# Shaping a minibinder for ribosomal protein bS6

Our target is small ribosomal subunit protein bS6 from Chlorobiaceae.

Target sequence: METNKLYECTLIIDGGLQDEAIAAAMALVQRVITEKGGSISSVLEIGRRKTAYPIKKKTIGYYAHIEFTAATSVIAEVEKVIRYEEDLLRYLIIHLTSALLEMRKRVEKYSVVIGSPEDSALAEAAAASDTVAK

Starting binder: GRLADVTLRFGDRTVRLEVEVEPNRPGRFILEVLVPQPAPLEITALYVRGRRQPAIFVPLPSPDPGRSVYRVIDFVSAAALDR

Every structure and binding effect we discuss comes from computation rather than measurement.

## Candidate 1

We begin with Glu22→Ser/Leu34→Lys/Thr44→His in the binder, which ranks far below the starting sequence, our first working design. Originally, Glu22 lies against target Ala99, Leu100 and Met103, Leu34 touches target Glu108 and Ser111 while pairing backbones with Val112, and Thr44 grazes target Ala52. The variant cannot be placed reliably, so disrupted packing is only a possible explanation.

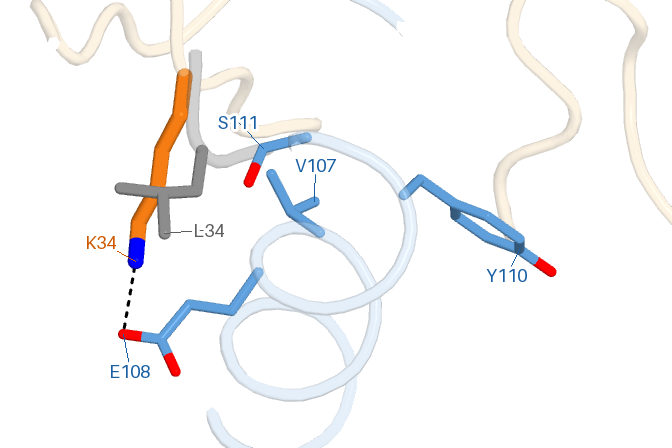
Leu34→Lys near target Glu108 and Ser111, with the old side chain gray, the new one orange and target residues blue. Dashes in these pictures mark polar contacts in a single prediction; the text counts only contacts that most of the models share.

## Candidate 2

With Phe75→Leu, predicted binding is greatly reduced. Phe75, on the binder's sixth strand, has no stable target contact in this pose, and the leucine variant's placement is uncertain. The contacts leave this loss unexplained.

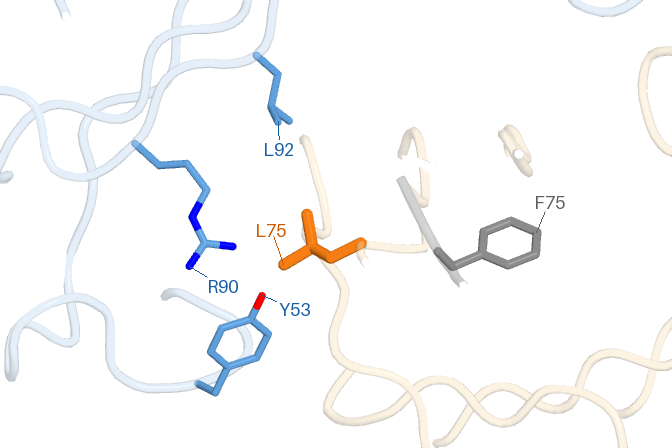
Phe75→Leu overlaid on the earlier pose, with target Tyr53, Arg90 and Leu92.

## Candidate 3

Asp12→Tyr/Leu34→Tyr/Ala55→Tyr ranks much lower. Binder Asp12 only brushes target Glu124, but Leu34 and Ala55 make backbone hydrogen bonds to target Val112 and Tyr53, respectively. Bulky rings might disturb such close approaches, though we have no dependable complex in which to check.

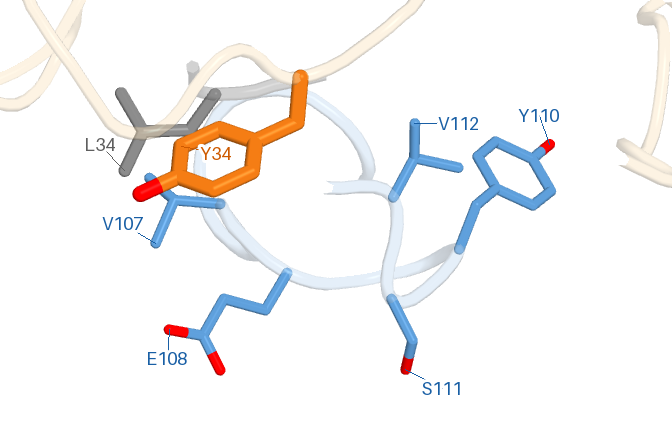
Leu34→Tyr beside target Glu108, Ser111 and Val112.

## Candidate 4

Next comes Val33→Leu, and predicted binding falls sharply. Val33, on the binder's third strand, rests against target Val112; with leucine, no clear arrangement emerges. Both are hydrophobic, so the position may prefer valine's smaller, beta-branched shape, which suits strands.

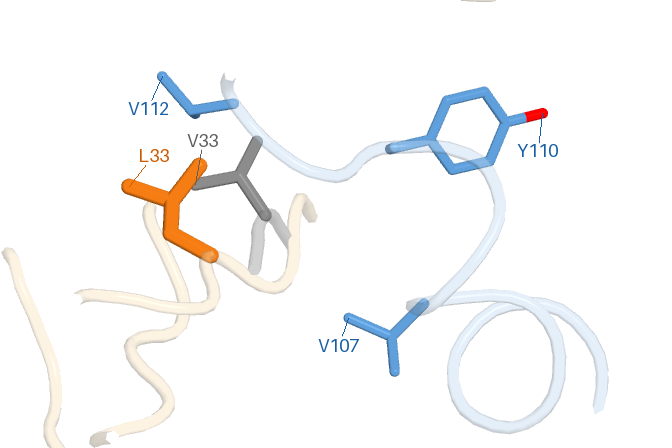
Val33→Leu superimposed on the earlier pose, with target Val107, Tyr110 and Val112.

## Candidate 5

Glu32→Asp/Val33→Glu/Ile56→Gln ranks far lower. In the working design, Glu32 forms a salt bridge with target Arg104, Val33 meets target Val112, and Ile56 meets target Arg90 and Leu92. Shortening the acid and making two hydrophobic positions polar could each cost something, but the new pose is too uncertain to tell.

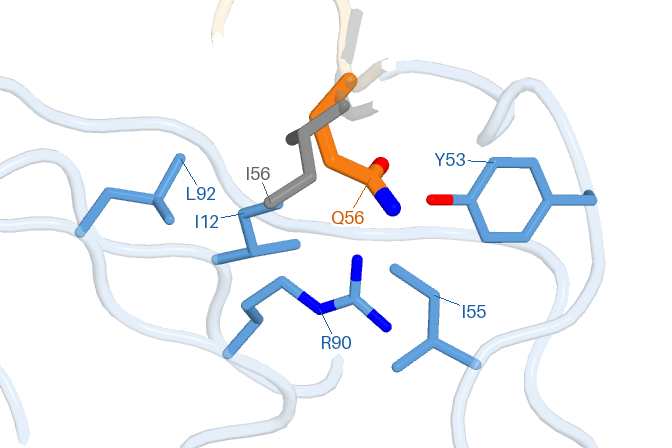
Ile56→Gln laid onto the earlier pose, near target Ile12, Arg90 and Leu92.

## Candidate 6

For Glu20→Met/Leu60→Met/Arg67→Ala, predicted binding is reduced. Binder Glu20 and Arg67 form salt bridges with target Arg106 and Glu108, respectively, while Leu60 touches target His65. We get no trustworthy pose afterward, but neutral replacements cannot keep those charge pairs, which may contribute. The starting sequence remains our working design.

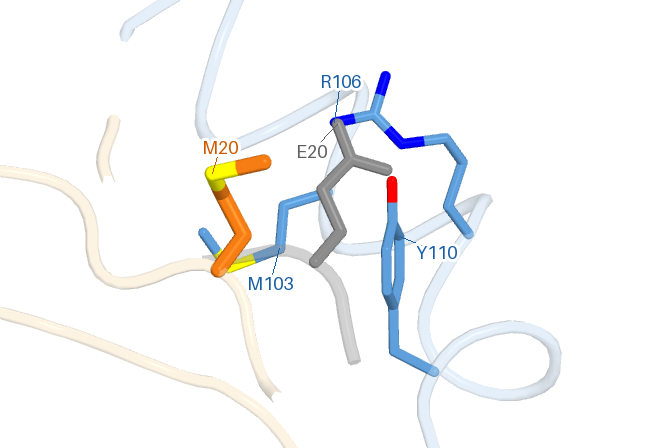
Glu20→Met with target Met103, Arg106 and Tyr110.

## Candidate 7

Now take Ile30→Val/Pro36→Ser/Asp74→Ser, which ranks far higher and becomes the working design. On the binder's third strand, Pro36 simply rests on target Val112. Ser36 makes backbone hydrogen bonds with target Val112 and Ile114 and packs against Val113. Proline lacks a backbone amide hydrogen, so replacing it plausibly lets the strands pair further.

Binder Val30 keeps the contact with target Leu100, and position 74 has no steady partner before or after. The pose also shifts: binder Val15 gains target Ile114 and Asn24 gains target His95, while Leu3 and Glu20 leave target Tyr110 and Glu22 leaves target Leu100. The credit belongs to the three substitutions as a set.

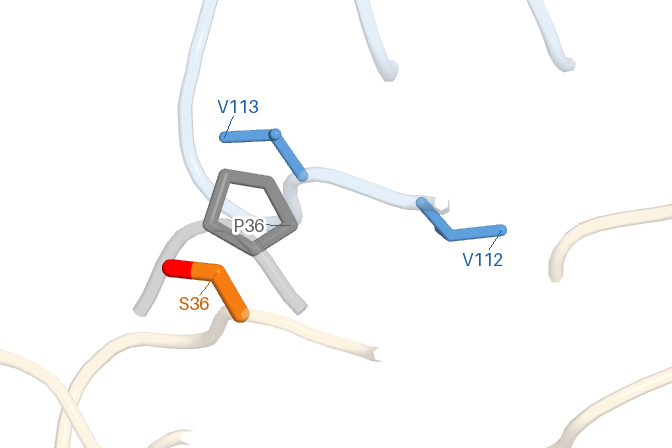
Pro36→Ser beside target Val112 and Val113, with the old binder laid onto the new pose.

## Candidate 8

Pro38→Asn leaves predicted binding essentially unchanged. The proline's contact with target Ile114 disappears, as does a hydrogen bond from binder Arg67 to that residue's backbone. These contacts seem dispensable here, but with no gain, Pro38 stays.

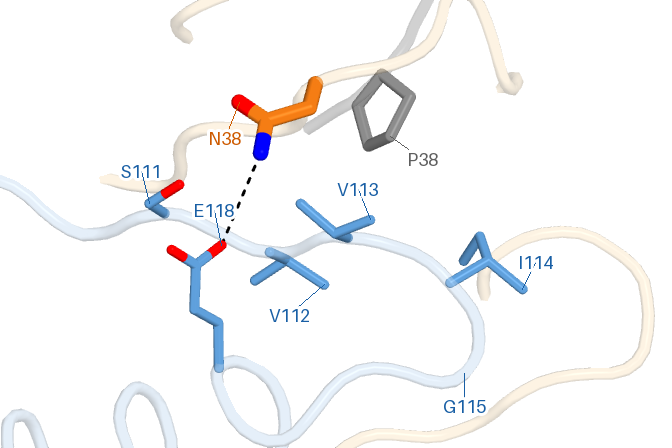
Pro38→Asn near target Val113, Ile114 and Gly115.

## Candidate 9

Tyr70→Trp/Arg71→Gln ranks far below the working design. On the binder's sixth strand, Tyr70 touches target Ala52, and Arg71 sits near target Arg104. We might expect removing a like charge to help, yet the variant finds no convincing pose. Either tryptophan's bulk or the loss of arginine could be responsible.

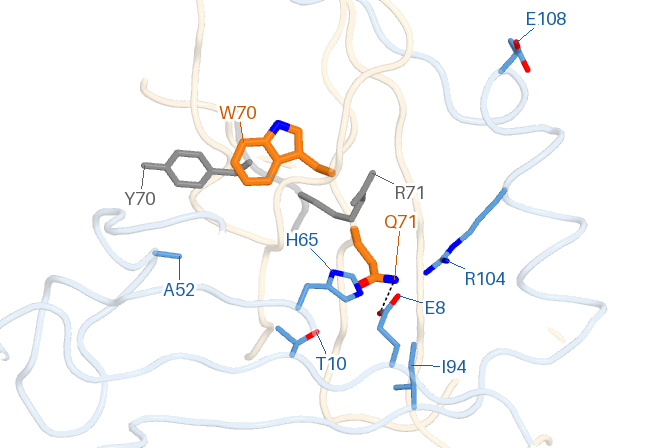
Tyr70→Trp/Arg71→Gln with target Glu8, Ala52 and Arg104.

## Candidate 10

With Glu20→Pro, predicted binding drops steeply. Glu20, on the binder's second strand, lies against Met103 of a target helix and pairs with its Arg106. Proline removes the charge and may distort the strand, although the variant's contacts cannot be assigned.

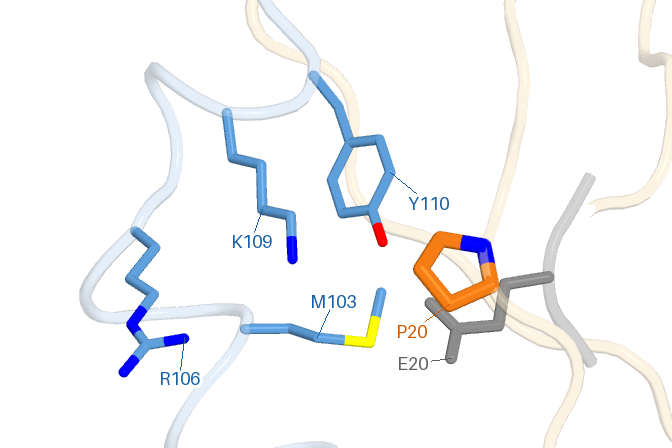
Glu20→Pro facing target Met103, Arg106 and Tyr110.

## Candidate 11

Arg25→Ser/Ile43→Leu/Ile56→Leu ranks lower. Binder Arg25 makes a salt bridge with target Glu79 and a hydrogen bond to the backbone of target Ile93; serine makes neither. Position 43 still just grazes target Ala52, and Leu56 adds target Ile12 to the existing contacts with Thr10, Arg90 and Leu92. The lost arginine is a plausible cause, but it is not tested alone.

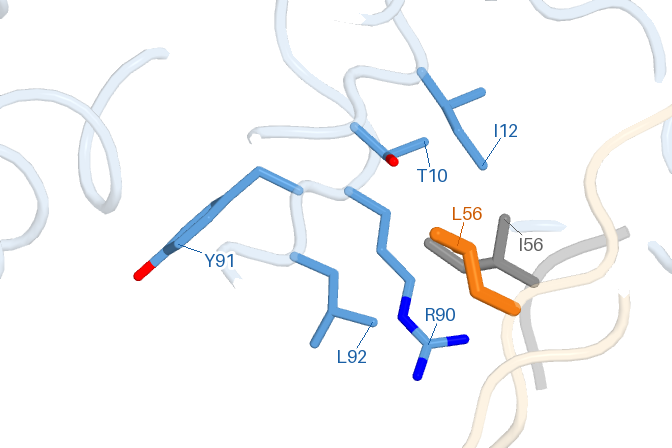
Ile56→Leu among target Thr10, Ile12, Arg90 and Leu92.

## Candidate 12

Pro38→Val/Arg71→Asn greatly reduces predicted binding. Beforehand, Pro38 touches target Ile114 and Arg71 neighbors target Arg104; afterward, the binder has no reliable placement. Both candidates that replace Arg71 fare badly, suggesting that it matters despite the nearby positive charge, though each carries another substitution.

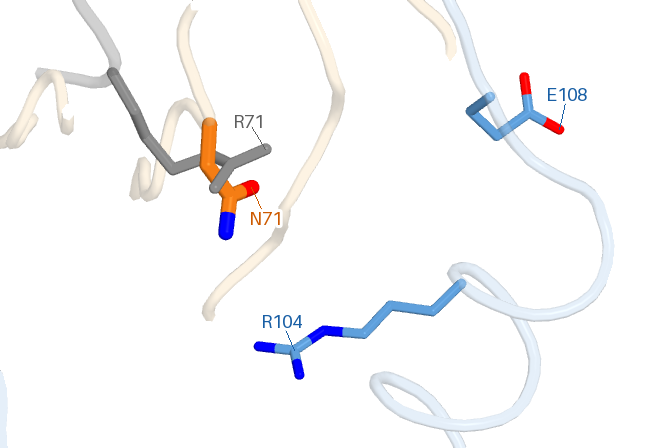
Arg71→Asn near target Arg104 and Glu108.

## Candidate 13

We return to Phe75→Leu, and this time predicted binding is improved, so it joins the working design. In the shifted pose, either side chain contacts target Leu92 and Ile94. Leucine may fit this hydrophobic strand surface better, although the contacts show no gain: binder Leu17 actually loses target Val112, and Ser36 loses its packing with target Val113. Compare candidate 2: the same substitution can have opposite effects in different backgrounds.

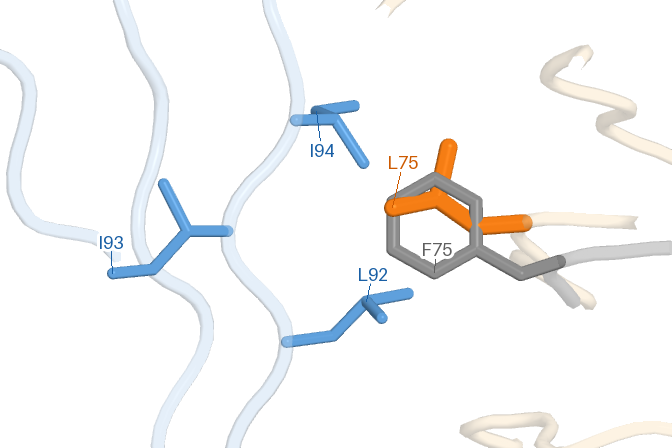
Phe75→Leu against target Leu92, Ile93 and Ile94.

## Candidate 14

Glu18→Tyr/Asn24→Leu ranks much lower. Binder position 18 only skims the target's tail either way. Leu24 still touches target His95, but its side chain cannot reproduce asparagine's hydrogen bond to that backbone. Binder Arg25 also loses its links to target Glu79 and Ile93, and Leu75 loses target Ile94. The likely reading is that a small polar network comes apart.

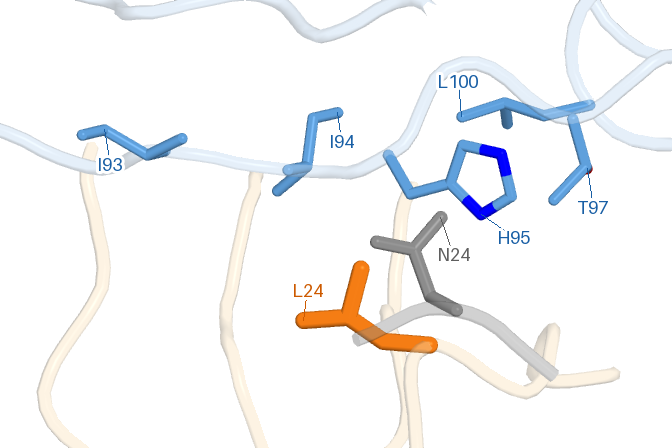
Asn24→Leu beside target Ile93, Ile94 and His95.

## Candidate 15

Ile43→Leu/Ile56→Val ranks higher, and both substitutions are carried forward. In a binder loop, Leu43 turns a glancing contact into a backbone hydrogen bond with target Ala52, while neighboring Glu42 gains target Tyr53. On the fifth strand, Val56 keeps target Thr10 and Leu92 but gives up Tyr91. Binder Ser36 regains target Val113, and Pro38 loses target Gly115.

Leu43 also appears in candidate 11 without that hydrogen bond, so it seems to depend on its setting. Perhaps the smaller valine helps the binder settle closer.

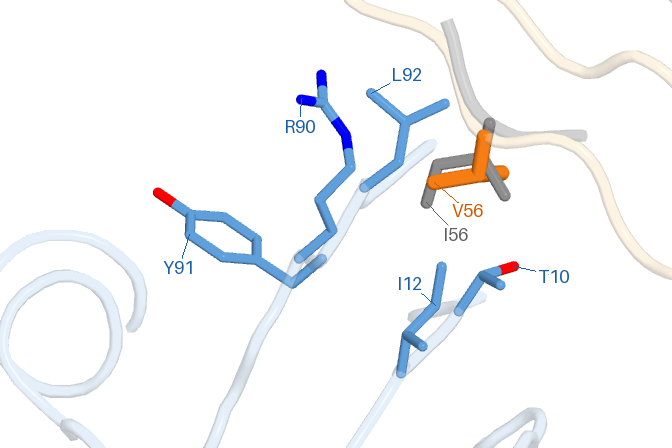
Ile56→Val with target Thr10, Tyr91 and Leu92.

## Candidate 16

With Phe10→Ile, predicted binding is about the same. Phe10, on the binder's first strand, packs against target Ile114, which isoleucine hardly reaches. That contact apparently adds little, and the working design keeps Phe10.

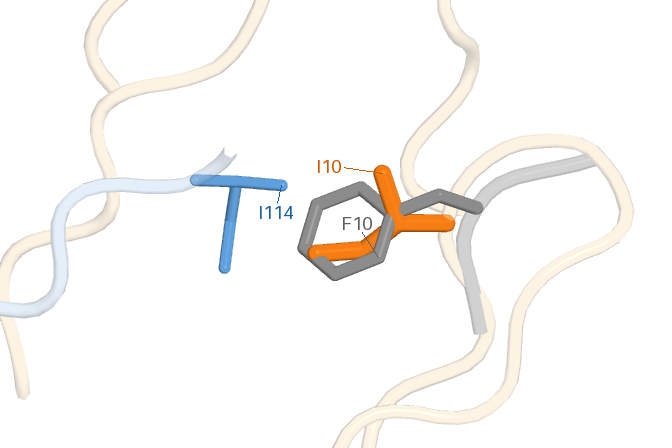
Phe10→Ile next to target Ile114.

## What the target asks of a binder

Candidate 15 is the best overall, ranking far above the start with a confidently predicted interface. It carries Ile30→Val/Pro36→Ser/Ile43→Leu/Ile56→Val/Asp74→Ser/Phe75→Leu.

Final binder: GRLADVTLRFGDRTVRLEVEVEPNRPGRFVLEVLVSQPAPLELTALYVRGRRQPAVFVPLPSPDPGRSVYRVISLVSAAALDR

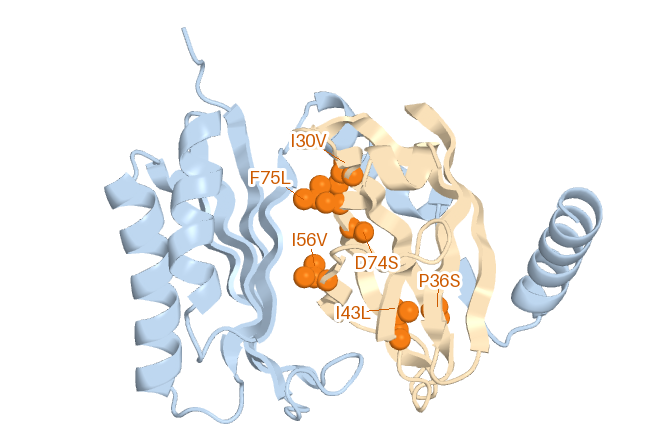
The final complex, with the target pale blue, the binder pale orange and side chains that differ from the start as orange spheres.

The predictions favor backbone pairing: binder Leu34 and Ser36 along the target strand from Val112 to Ile114, and binder Leu43 with target Ala52. They also favor modest aliphatic side chains, with binder Val30, Val56 and Leu75 covering target Thr10, Leu92, Ile94 and Leu100.

Around that packing, they favor keeping polar partners: binder Glu20 and Glu32 opposite target Arg106 and Arg104, binder Arg25 opposite target Glu79, and binder Asn24 at the backbone of target His95.

They argue against proline at binder positions 20 and 36, enlarging Val33, and replacing Leu34 or Arg71, though much of that evidence comes from combined substitutions. Binder positions 10 and 38 each tolerate the single substitution tried. And once the pose shifts, as position 75 shows us, an earlier ranking may no longer hold.